# Nanobody variants against RecX

The target is the regulatory protein RecX from Bacteroidota, possibly a single domain of it. The site is mostly helical and mixes acidic and basic side chains with some nonpolar surface. Every structure here is predicted, and every binding outcome is computed from those structures rather than measured.

Target sequence: MPSEEYKKAYIFLSNKCSKKEFSSREALKACSKFKLKIVDKNNLINELKKQNFINHERFSKAFVHDRFNFYRWGRNKIIHHLKQKGIEEFYIQKAIESISDDLYYKLLSEEAIKKYHTMKAPIDFQSKQKLMKFLYQKGFETELVYNEVEKLFP

Starting nanobody (VHH, 121 residues): QVQLVESGGGVVQPGRSLRLSCAASGFTTKYFPMGWYRQAPGKQRELVASISSLGISTYYADSVKGRFTISRDNSKNTMYLQMNSLKPEDTAVYYCAKLYIYRDSPTALVWGQGTQVTVSS

The two are predicted to dock like this:
Amino acid sequence: MPSEEYKKAYIFLSNKCSKKEFSSREALKACSKFKLKIVDKNNLINELKKQNFINHERFSKAFVHDRFNFYRWGRNKIIHHLKQKGIEEFYIQKAIESISDDLYYKLLSEEAIKKYHTMKAPIDFQSKQKLMKFLYQKGFETELVYNEVEKLFP
Amino acid sequence: QVQLVESGGGVVQPGRSLRLSCAASGFTTKYFPMGWYRQAPGKQRELVASISSLGISTYYADSVKGRFTISRDNSKNTMYLQMNSLKPEDTAVYYCAKLYIYRDSPTALVWGQGTQVTVSS
């Protein structure tokens, strides 16, 4: 019953999934070069989930860990990208809440201080606005950004 | 799982006040901005007011500025909309929403079921 294209796509995706986590949307995009009917694409994703190659809870936990710790993103940016990848709200919620407040505030403070020290004199109101924009674009919450930047610009 | 339940809607005369409440469950409200939207018959759902995760920053649509006040109590997982000087054009179904804000654009993650507000003489 499975076509030769289906078998090739399965082998390709299972190999990719063994090396890193994939969302269903990423897996479908990665196998777009295979000529699969829609029903075969659905069956492929379902089989990869059944065989535990794709797991959105595992994906969201890994994504949050990676983007928070190494890319140093705030929660809003992490949420945005998880939604774009088609991760269910339930898993997004659990993954975001796994970041402790202490670690989150520490990371935000470190990012604010690092960016502040790259700014050239004179340090003025425009410097303050640039720092806030930088932190907003990394996905940190407006109120937290304001509080951290106020510490640097009395 | 994640739920938002609106209450406090009703029928009132022009010039009167209503207070809407939104009870949240299944998430920690202090991490998320929240907002009130409304949808009048035959119209698109529109943002009326939003409030930042800790309540320090607020936004209001021009049509309600000065009349409506959004607030939140994170210890009770509840958001409020105080609606004063109500006008017939405020008649709509009002929805609360859990939001996130990225690139200056609020996006709803979860919607409530809505509560009807009718302003008529």

Numbering is sequential along each chain and follows no antibody scheme. Target residues are marked RecX, and all others belong to the binder. Initially, CDR1 lies against RecX Arg75, Gln93, Glu97 and Asp101, CDR2 gathers around RecX Glu143, and CDR3 meets helical residues from RecX Asn76 to Glu89. Each trial modifies the incumbent, the best design so far, and is compared with it.

## Contacts across the three loops

Trial 1. Carrying p.Phe27Asp and p.Ile56Leu, the binder is unchanged in predicted binding, so the starting design remains the incumbent. In CDR1, Phe27 rests on RecX Gln93, whereas Asp27 puts a negative charge near RecX Glu97. In CDR2, Leu56 reproduces isoleucine's contacts with RecX Glu143. The Thr28 backbone hydrogen bond with RecX Glu97 and the Lys98 salt bridge to RecX Glu89 both disappear, so the contacts do not explain the tie.

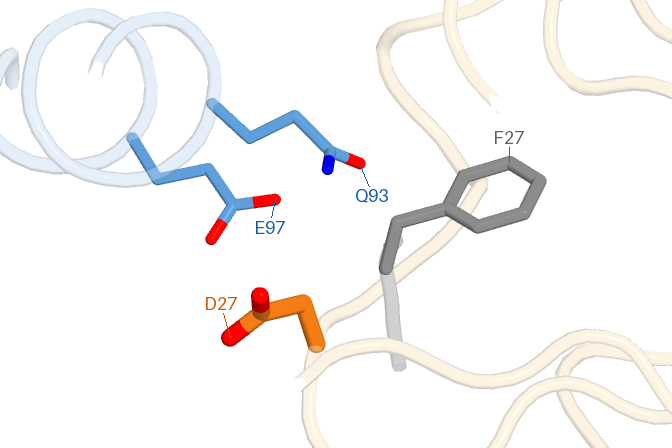
Replacement p.Phe27Asp near RecX Gln93 and Glu97, with the old side chain gray, the new one orange and target residues blue. Each close-up shows one of several predicted models, with close polar atoms joined by dashes; only those that persist from model to model count as bonds in the text.

Trial 2. As far as modelled binding goes, p.Tyr102Phe is neutral and is not kept. This CDR3 ring still lies against RecX Lys77 and His80 and now also reaches RecX Gly139, which suggests that the tyrosine hydroxyl is dispensable.

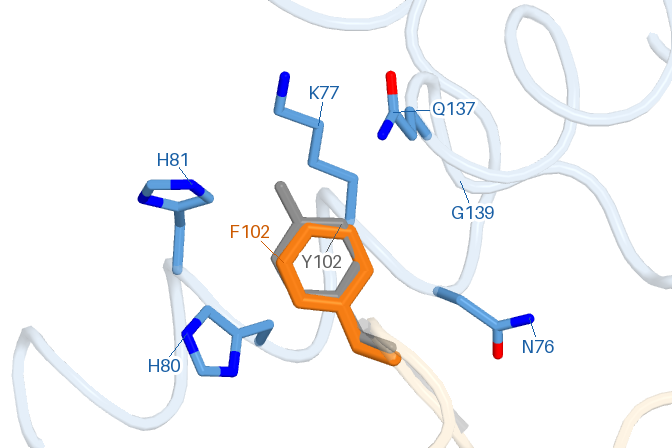
Replacement p.Tyr102Phe among RecX Lys77, His80 and Gly139.

Trial 3. The mutant with p.Ile101Ser and p.Leu109Lys looks, in the prediction, like a large step backward and is dropped. In the incumbent's CDR3, Ile101 makes a backbone hydrogen bond with RecX Asn76, and Leu109 nestles against RecX Ile79, Lys83 and Glu89. The variant cannot be placed reliably. A positive charge may sit poorly beside RecX Ile79 and Lys83, but the serine could also be responsible.

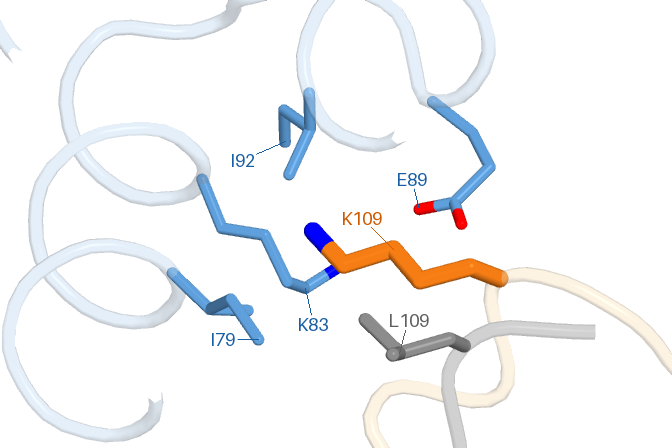
Replacement p.Leu109Lys laid onto the incumbent's pose, with RecX Ile79, Lys83, Glu89 and Ile92.

## CDR2 and contacts beyond it

Trial 4 tries p.Ile56Gly; binding holds about steady, per model, and the incumbent stays. Glycine gives up the packing against RecX Glu143 but retains the backbone hydrogen bond, so the side chain at position 56 seems to add little.

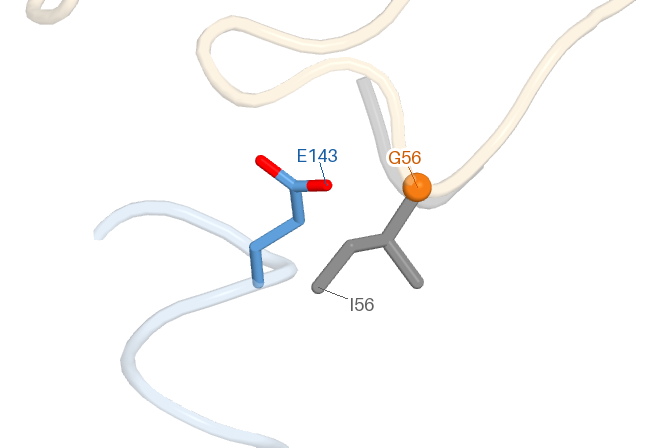
Replacement p.Ile56Gly beside RecX Glu143.

Trial 5. In the variant with p.Gly55Lys and p.Ser57Arg, the predicted interaction is preserved, and neither replacement is adopted. Lys55 only grazes RecX Glu143, where glycine has a backbone hydrogen bond. Ser57 is already peripheral, and Arg57 merely brushes RecX Thr142 and Glu143. Positive charges near this glutamate yield no salt bridge.

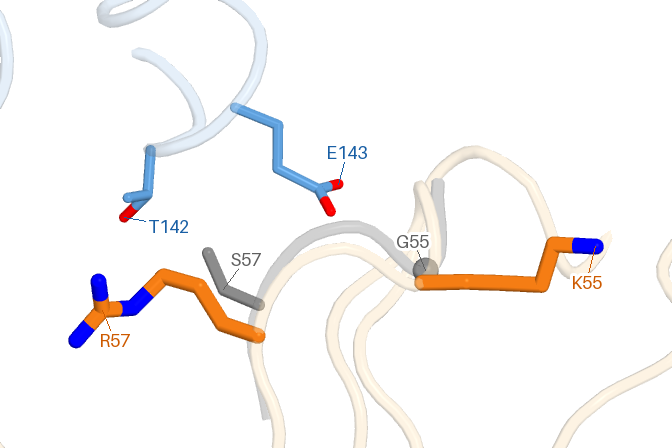
Replacements p.Ser57Arg and p.Gly55Lys near RecX Thr142 and Glu143.

Trial 6. Variant p.Leu54Thr with p.Leu109Asn: predicted to bind more loosely than the incumbent, and not kept. Leu54 lies against RecX Glu143 and shares a backbone hydrogen bond with it, while Leu109 covers RecX Ile79. Both become smaller and more polar, which plausibly costs packing, but there is no dependable pose and the two effects cannot be separated.

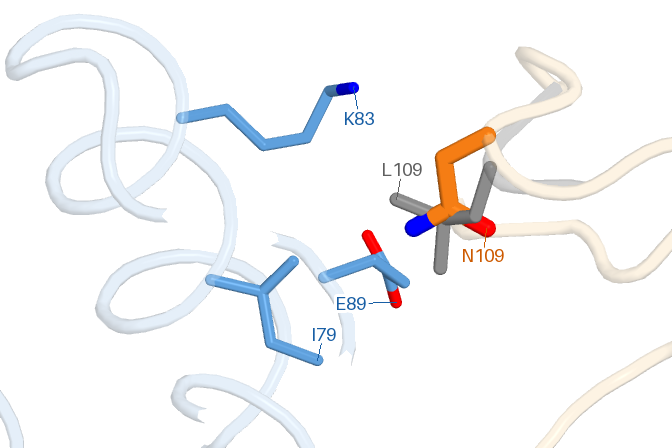
Replacement p.Leu109Asn with RecX Ile79, Lys83 and Glu89.

## CDR1 alongside the other loops

Trial 7. Carrying p.Thr28Ser and p.Ile56Gly, the binder is expected to bind about as well as the incumbent, which stays. Ser28 keeps the backbone hydrogen bond with RecX Glu97, and Gly56 the one with RecX Glu143, as suits contacts made through the main chain. Ser53 loses its hydrogen bond to RecX Glu143 at no evident cost.

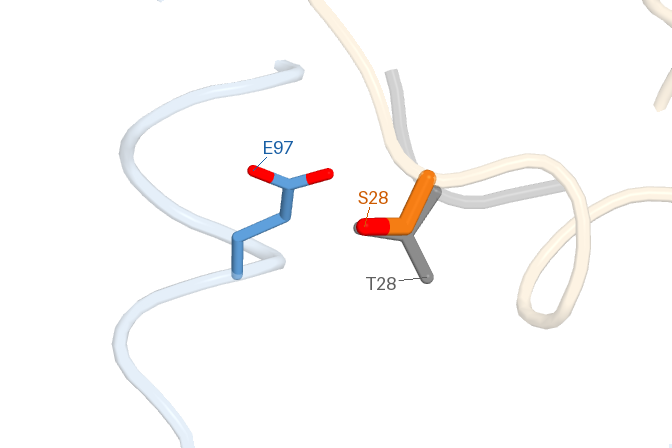
Replacement p.Thr28Ser beside RecX Glu97.

Trial 8. As far as predicted binding goes, p.Thr29Phe with p.Ile101Val is beneficial, and the pair enters the incumbent. Position 29 has no steady target contact before or after, and Val101, a carbon smaller than isoleucine, keeps the backbone hydrogen bond with RecX Asn76. The gains lie elsewhere: Phe32 now meets RecX Ile79, a good nonpolar match, and Ser53 adds a backbone hydrogen bond with RecX Glu143. The loops may settle differently, though neither replacement can be credited alone.

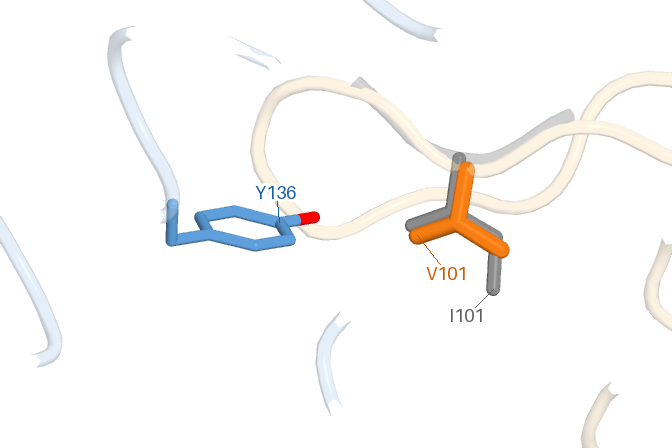
Replacement p.Ile101Val with RecX Tyr136.

## The CDR3 and CDR2 surfaces

Trial 9. The mutant with p.Tyr102His and p.Val110His looks far weaker in the prediction and is discarded. In the incumbent, Tyr102 spreads over RecX Asn76, Lys77, His80 and Gly139, and Val110 leans on RecX Glu89. No trustworthy pose emerges for the variant. Histidine is smaller than tyrosine, yet bulkier and more polar than valine, so either fit could suffer.

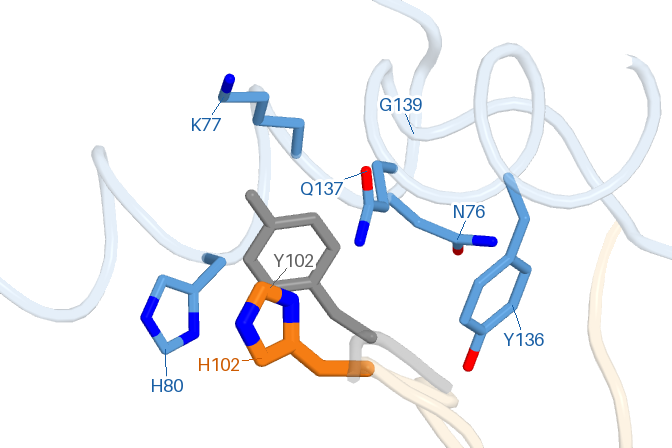
Replacement p.Tyr102His laid onto the incumbent's pose, with RecX Asn76, Lys77, His80 and Gly139.

Trial 10 tries p.Gly55His; binding drops, per model, and glycine stays. Histidine trades the backbone hydrogen bond with RecX Glu143 for a glancing contact, and the Lys30 salt bridge to RecX Asp101 opens. Lys55 loses the same backbone bond in trial 5 without a net penalty, so a wider shift caused by the ring may be the better explanation.

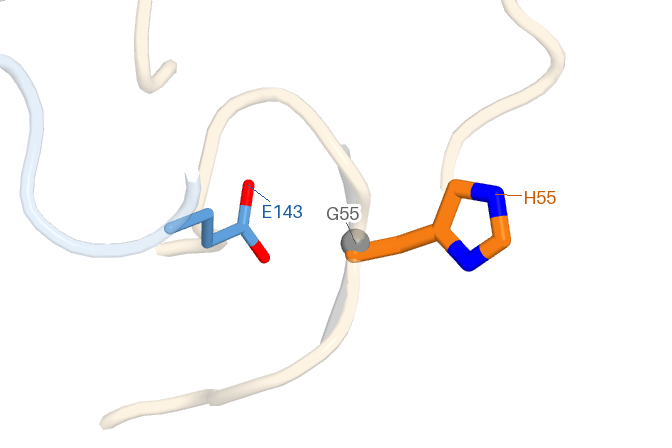
Replacement p.Gly55His beside RecX Glu143.

Trial 11. In the variant with p.Val101His and p.Val110Tyr, the computed interaction is greatly weakened, and both valines stay. They provide a backbone hydrogen bond with RecX Asn76 and packing against RecX Glu89, respectively. Rings may be too large at one or both positions, although the variant's placement is too uncertain to show this.

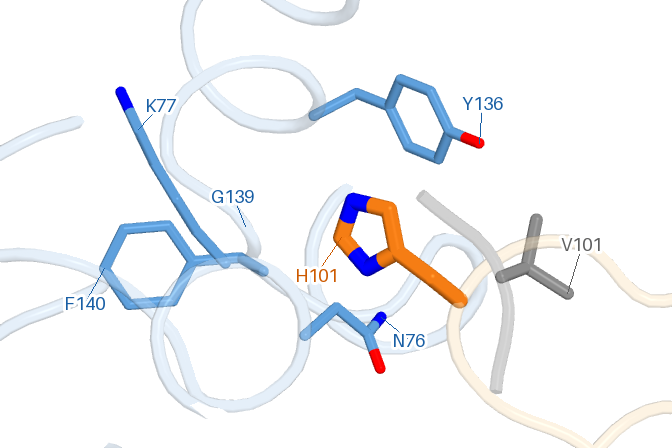
Replacement p.Val101His laid onto the incumbent's pose, near RecX Asn76, Tyr136 and Phe140.

Trial 12. Variant p.Arg103Leu: predicted to be on par with the incumbent, and not adopted. Arg103 in CDR3 only skims RecX Tyr136, whereas leucine settles against RecX Gln137. The Lys30 salt bridge to RecX Asp101 is lost, so a local gain may offset a distant loss.

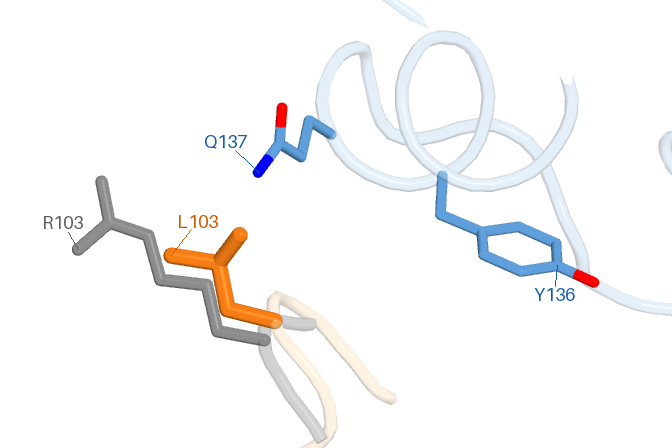
Replacement p.Arg103Leu with RecX Tyr136 and Gln137.

Trial 13. Carrying p.Leu54Val, the binder is impaired in predicted binding, and leucine stays. Valine keeps both the packing and the backbone hydrogen bond with RecX Glu143, but its neighbours Ser53 and Gly55 lose their backbone bonds to that residue. Valine branches closer to the main chain than leucine, which may distort the loop.

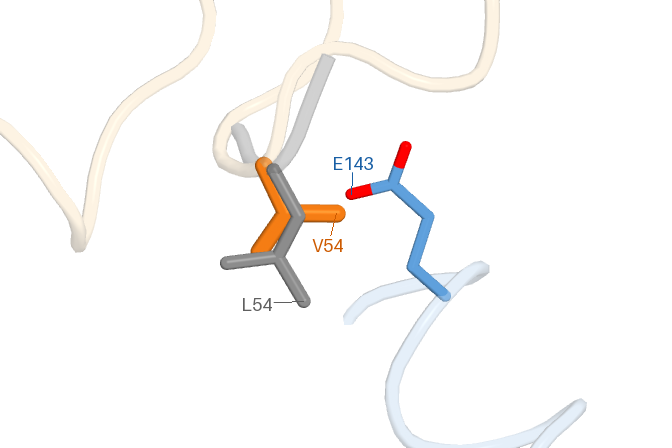
Replacement p.Leu54Val beside RecX Glu143.

Trial 14. As far as modelled binding goes, p.Leu54Phe with p.Tyr100Ile is strongly detrimental and is rejected. Phe54 retains leucine's contacts and reaches RecX Leu144, while Ser53 loses a hydrogen bond to RecX Glu143. In CDR3, Ile100 still touches RecX Ile79 and His80 and adds RecX Asn76, but lacks tyrosine's hydrogen bond to RecX His80 and its packing against RecX Lys83. Losing the long, hydroxyl-tipped ring is a plausible cause, though it is not tested alone.

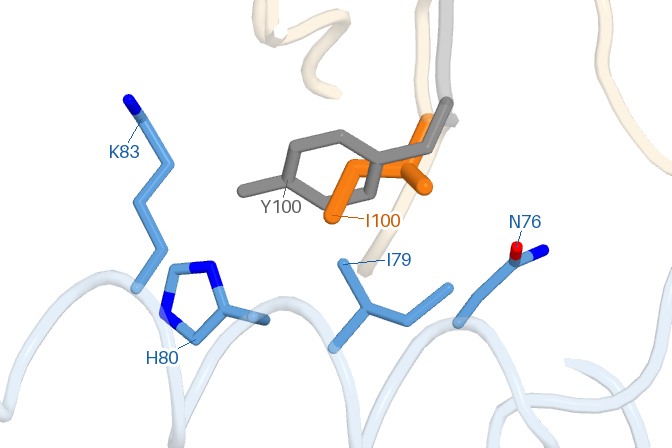
Replacement p.Tyr100Ile among RecX Asn76, Ile79, His80 and Lys83.

Trial 15. The mutant with p.Asp104Ile and p.Leu109Val looks like a large predicted setback and is dropped. In the incumbent's CDR3, Asp104 has a backbone hydrogen bond with RecX Tyr136, and Leu109 lies against RecX Ile79 and Lys83. The variant has no reliable pose. Valine may be too short to fill leucine's place, or isoleucine at 104 may reshape the loop.

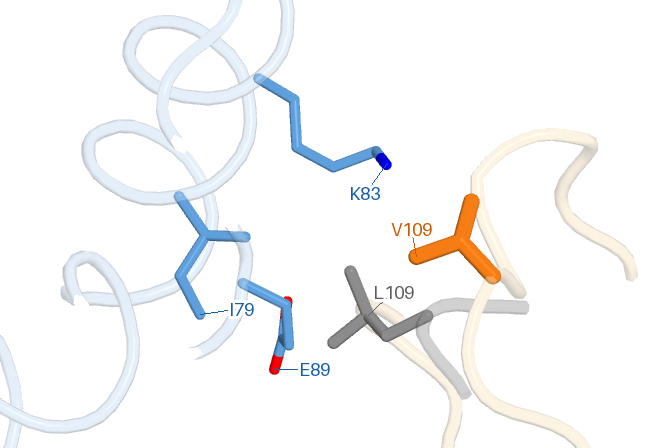
Replacement p.Leu109Val laid onto the incumbent's pose, with RecX Ile79, Lys83 and Glu89.

Trial 16 tries p.Leu54His with p.Tyr102Ser; binding falls sharply, per model, and the incumbent stands. Serine removes the ring that covers RecX Lys77 and His80, and histidine puts a polar ring where leucine meets RecX Glu143. Lost packing at either site is a reasonable guess, but the new contacts cannot be assigned with confidence.

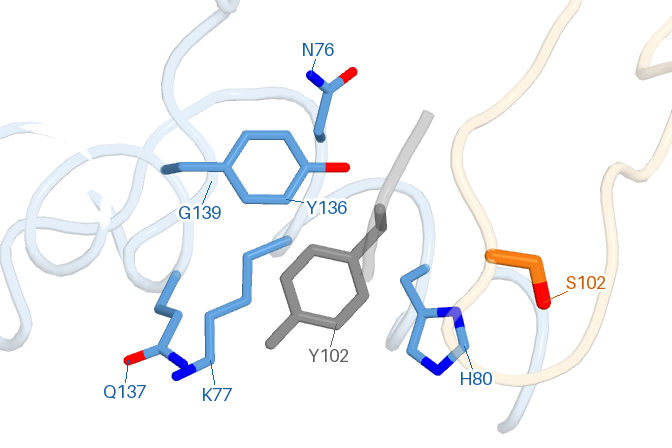
Replacement p.Tyr102Ser laid onto the incumbent's pose, with RecX Asn76, Lys77, His80 and Gly139.

Trial 17. In the p.Ser53Gly variant, the predicted interaction is strengthened, and the replacement is kept. Ser53 hydrogen-bonds with RecX Glu143 through backbone and side chain, whereas glycine hardly reaches it. Ser52 also stops packing against that glutamate, and Gly55 and Ile56 lose their backbone bonds with it. These losses do not explain the gain. Glycine's backbone freedom may relieve strain in CDR2, but that is conjecture.

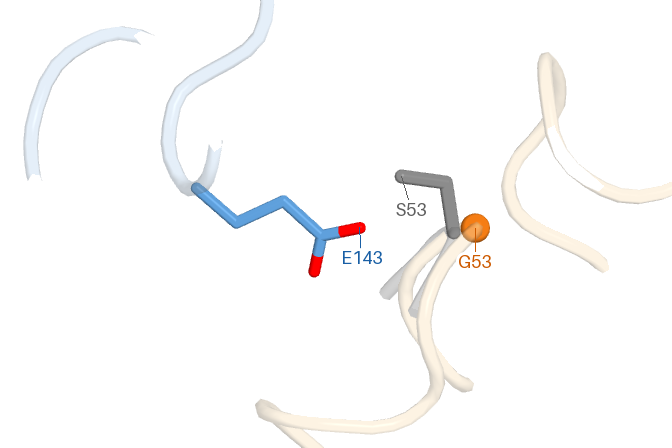
Replacement p.Ser53Gly beside RecX Glu143.

## The whole interface

The best design carries p.Thr29Phe, p.Ser53Gly and p.Ile101Val. Its predicted binding is far better than that of the start, and its interface is modelled with moderate confidence.

Final sequence: QVQLVESGGGVVQPGRSLRLSCAASGFTFKYFPMGWYRQAPGKQRELVASISGLGISTYYADSVKGRFTISRDNSKNTMYLQMNSLKPEDTAVYYCAKLYVYRDSPTALVWGQGTQVTVSS

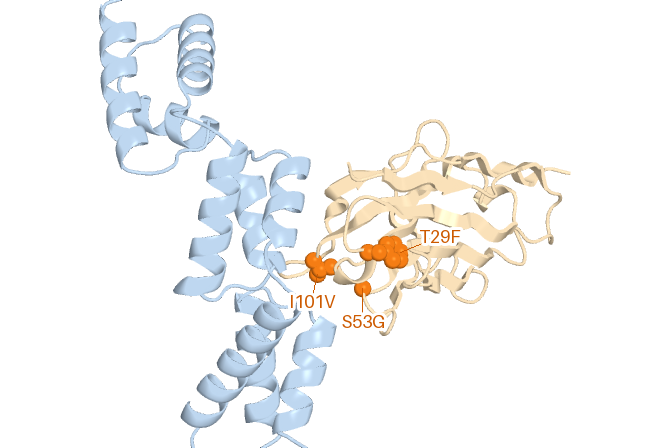
The final complex, with RecX pale blue, the binder pale orange and side chains that differ from the start as orange spheres.

The predictions favor a CDR3 that lays aromatic and aliphatic side chains along the helical surface of RecX. Tyr100 offers a ring and a hydrogen bond to RecX His80, position 102 takes tyrosine or phenylalanine, Leu109 covers RecX Ile79 and Lys83, and compact valines suit 101 and 110. The evidence against alternatives here comes from paired replacements, so each preference is tentative.

Around this core, Phe32 meets RecX Ile79 and Gln93, Lys98 pairs with RecX Glu89, and Lys30 and Tyr31 engage RecX Asp101, though none of these is varied. Near RecX Glu143, the predictions favor glycine at 53 and leucine at 54, while position 56 is permissive. Phe29 comes with a gain only in company with Val101.

The clearest things to avoid are valine at 54 and histidine at 55, each of which lowers predicted binding alone. The predictions also disfavor combinations that put isoleucine at 100, serine or histidine at 101 or 102, a shorter or polar residue at 109, or a ring at 110. Extra positive charge near RecX Glu143 brings no computed benefit, and more hydrogen bonds to that residue do not necessarily mean tighter predicted binding.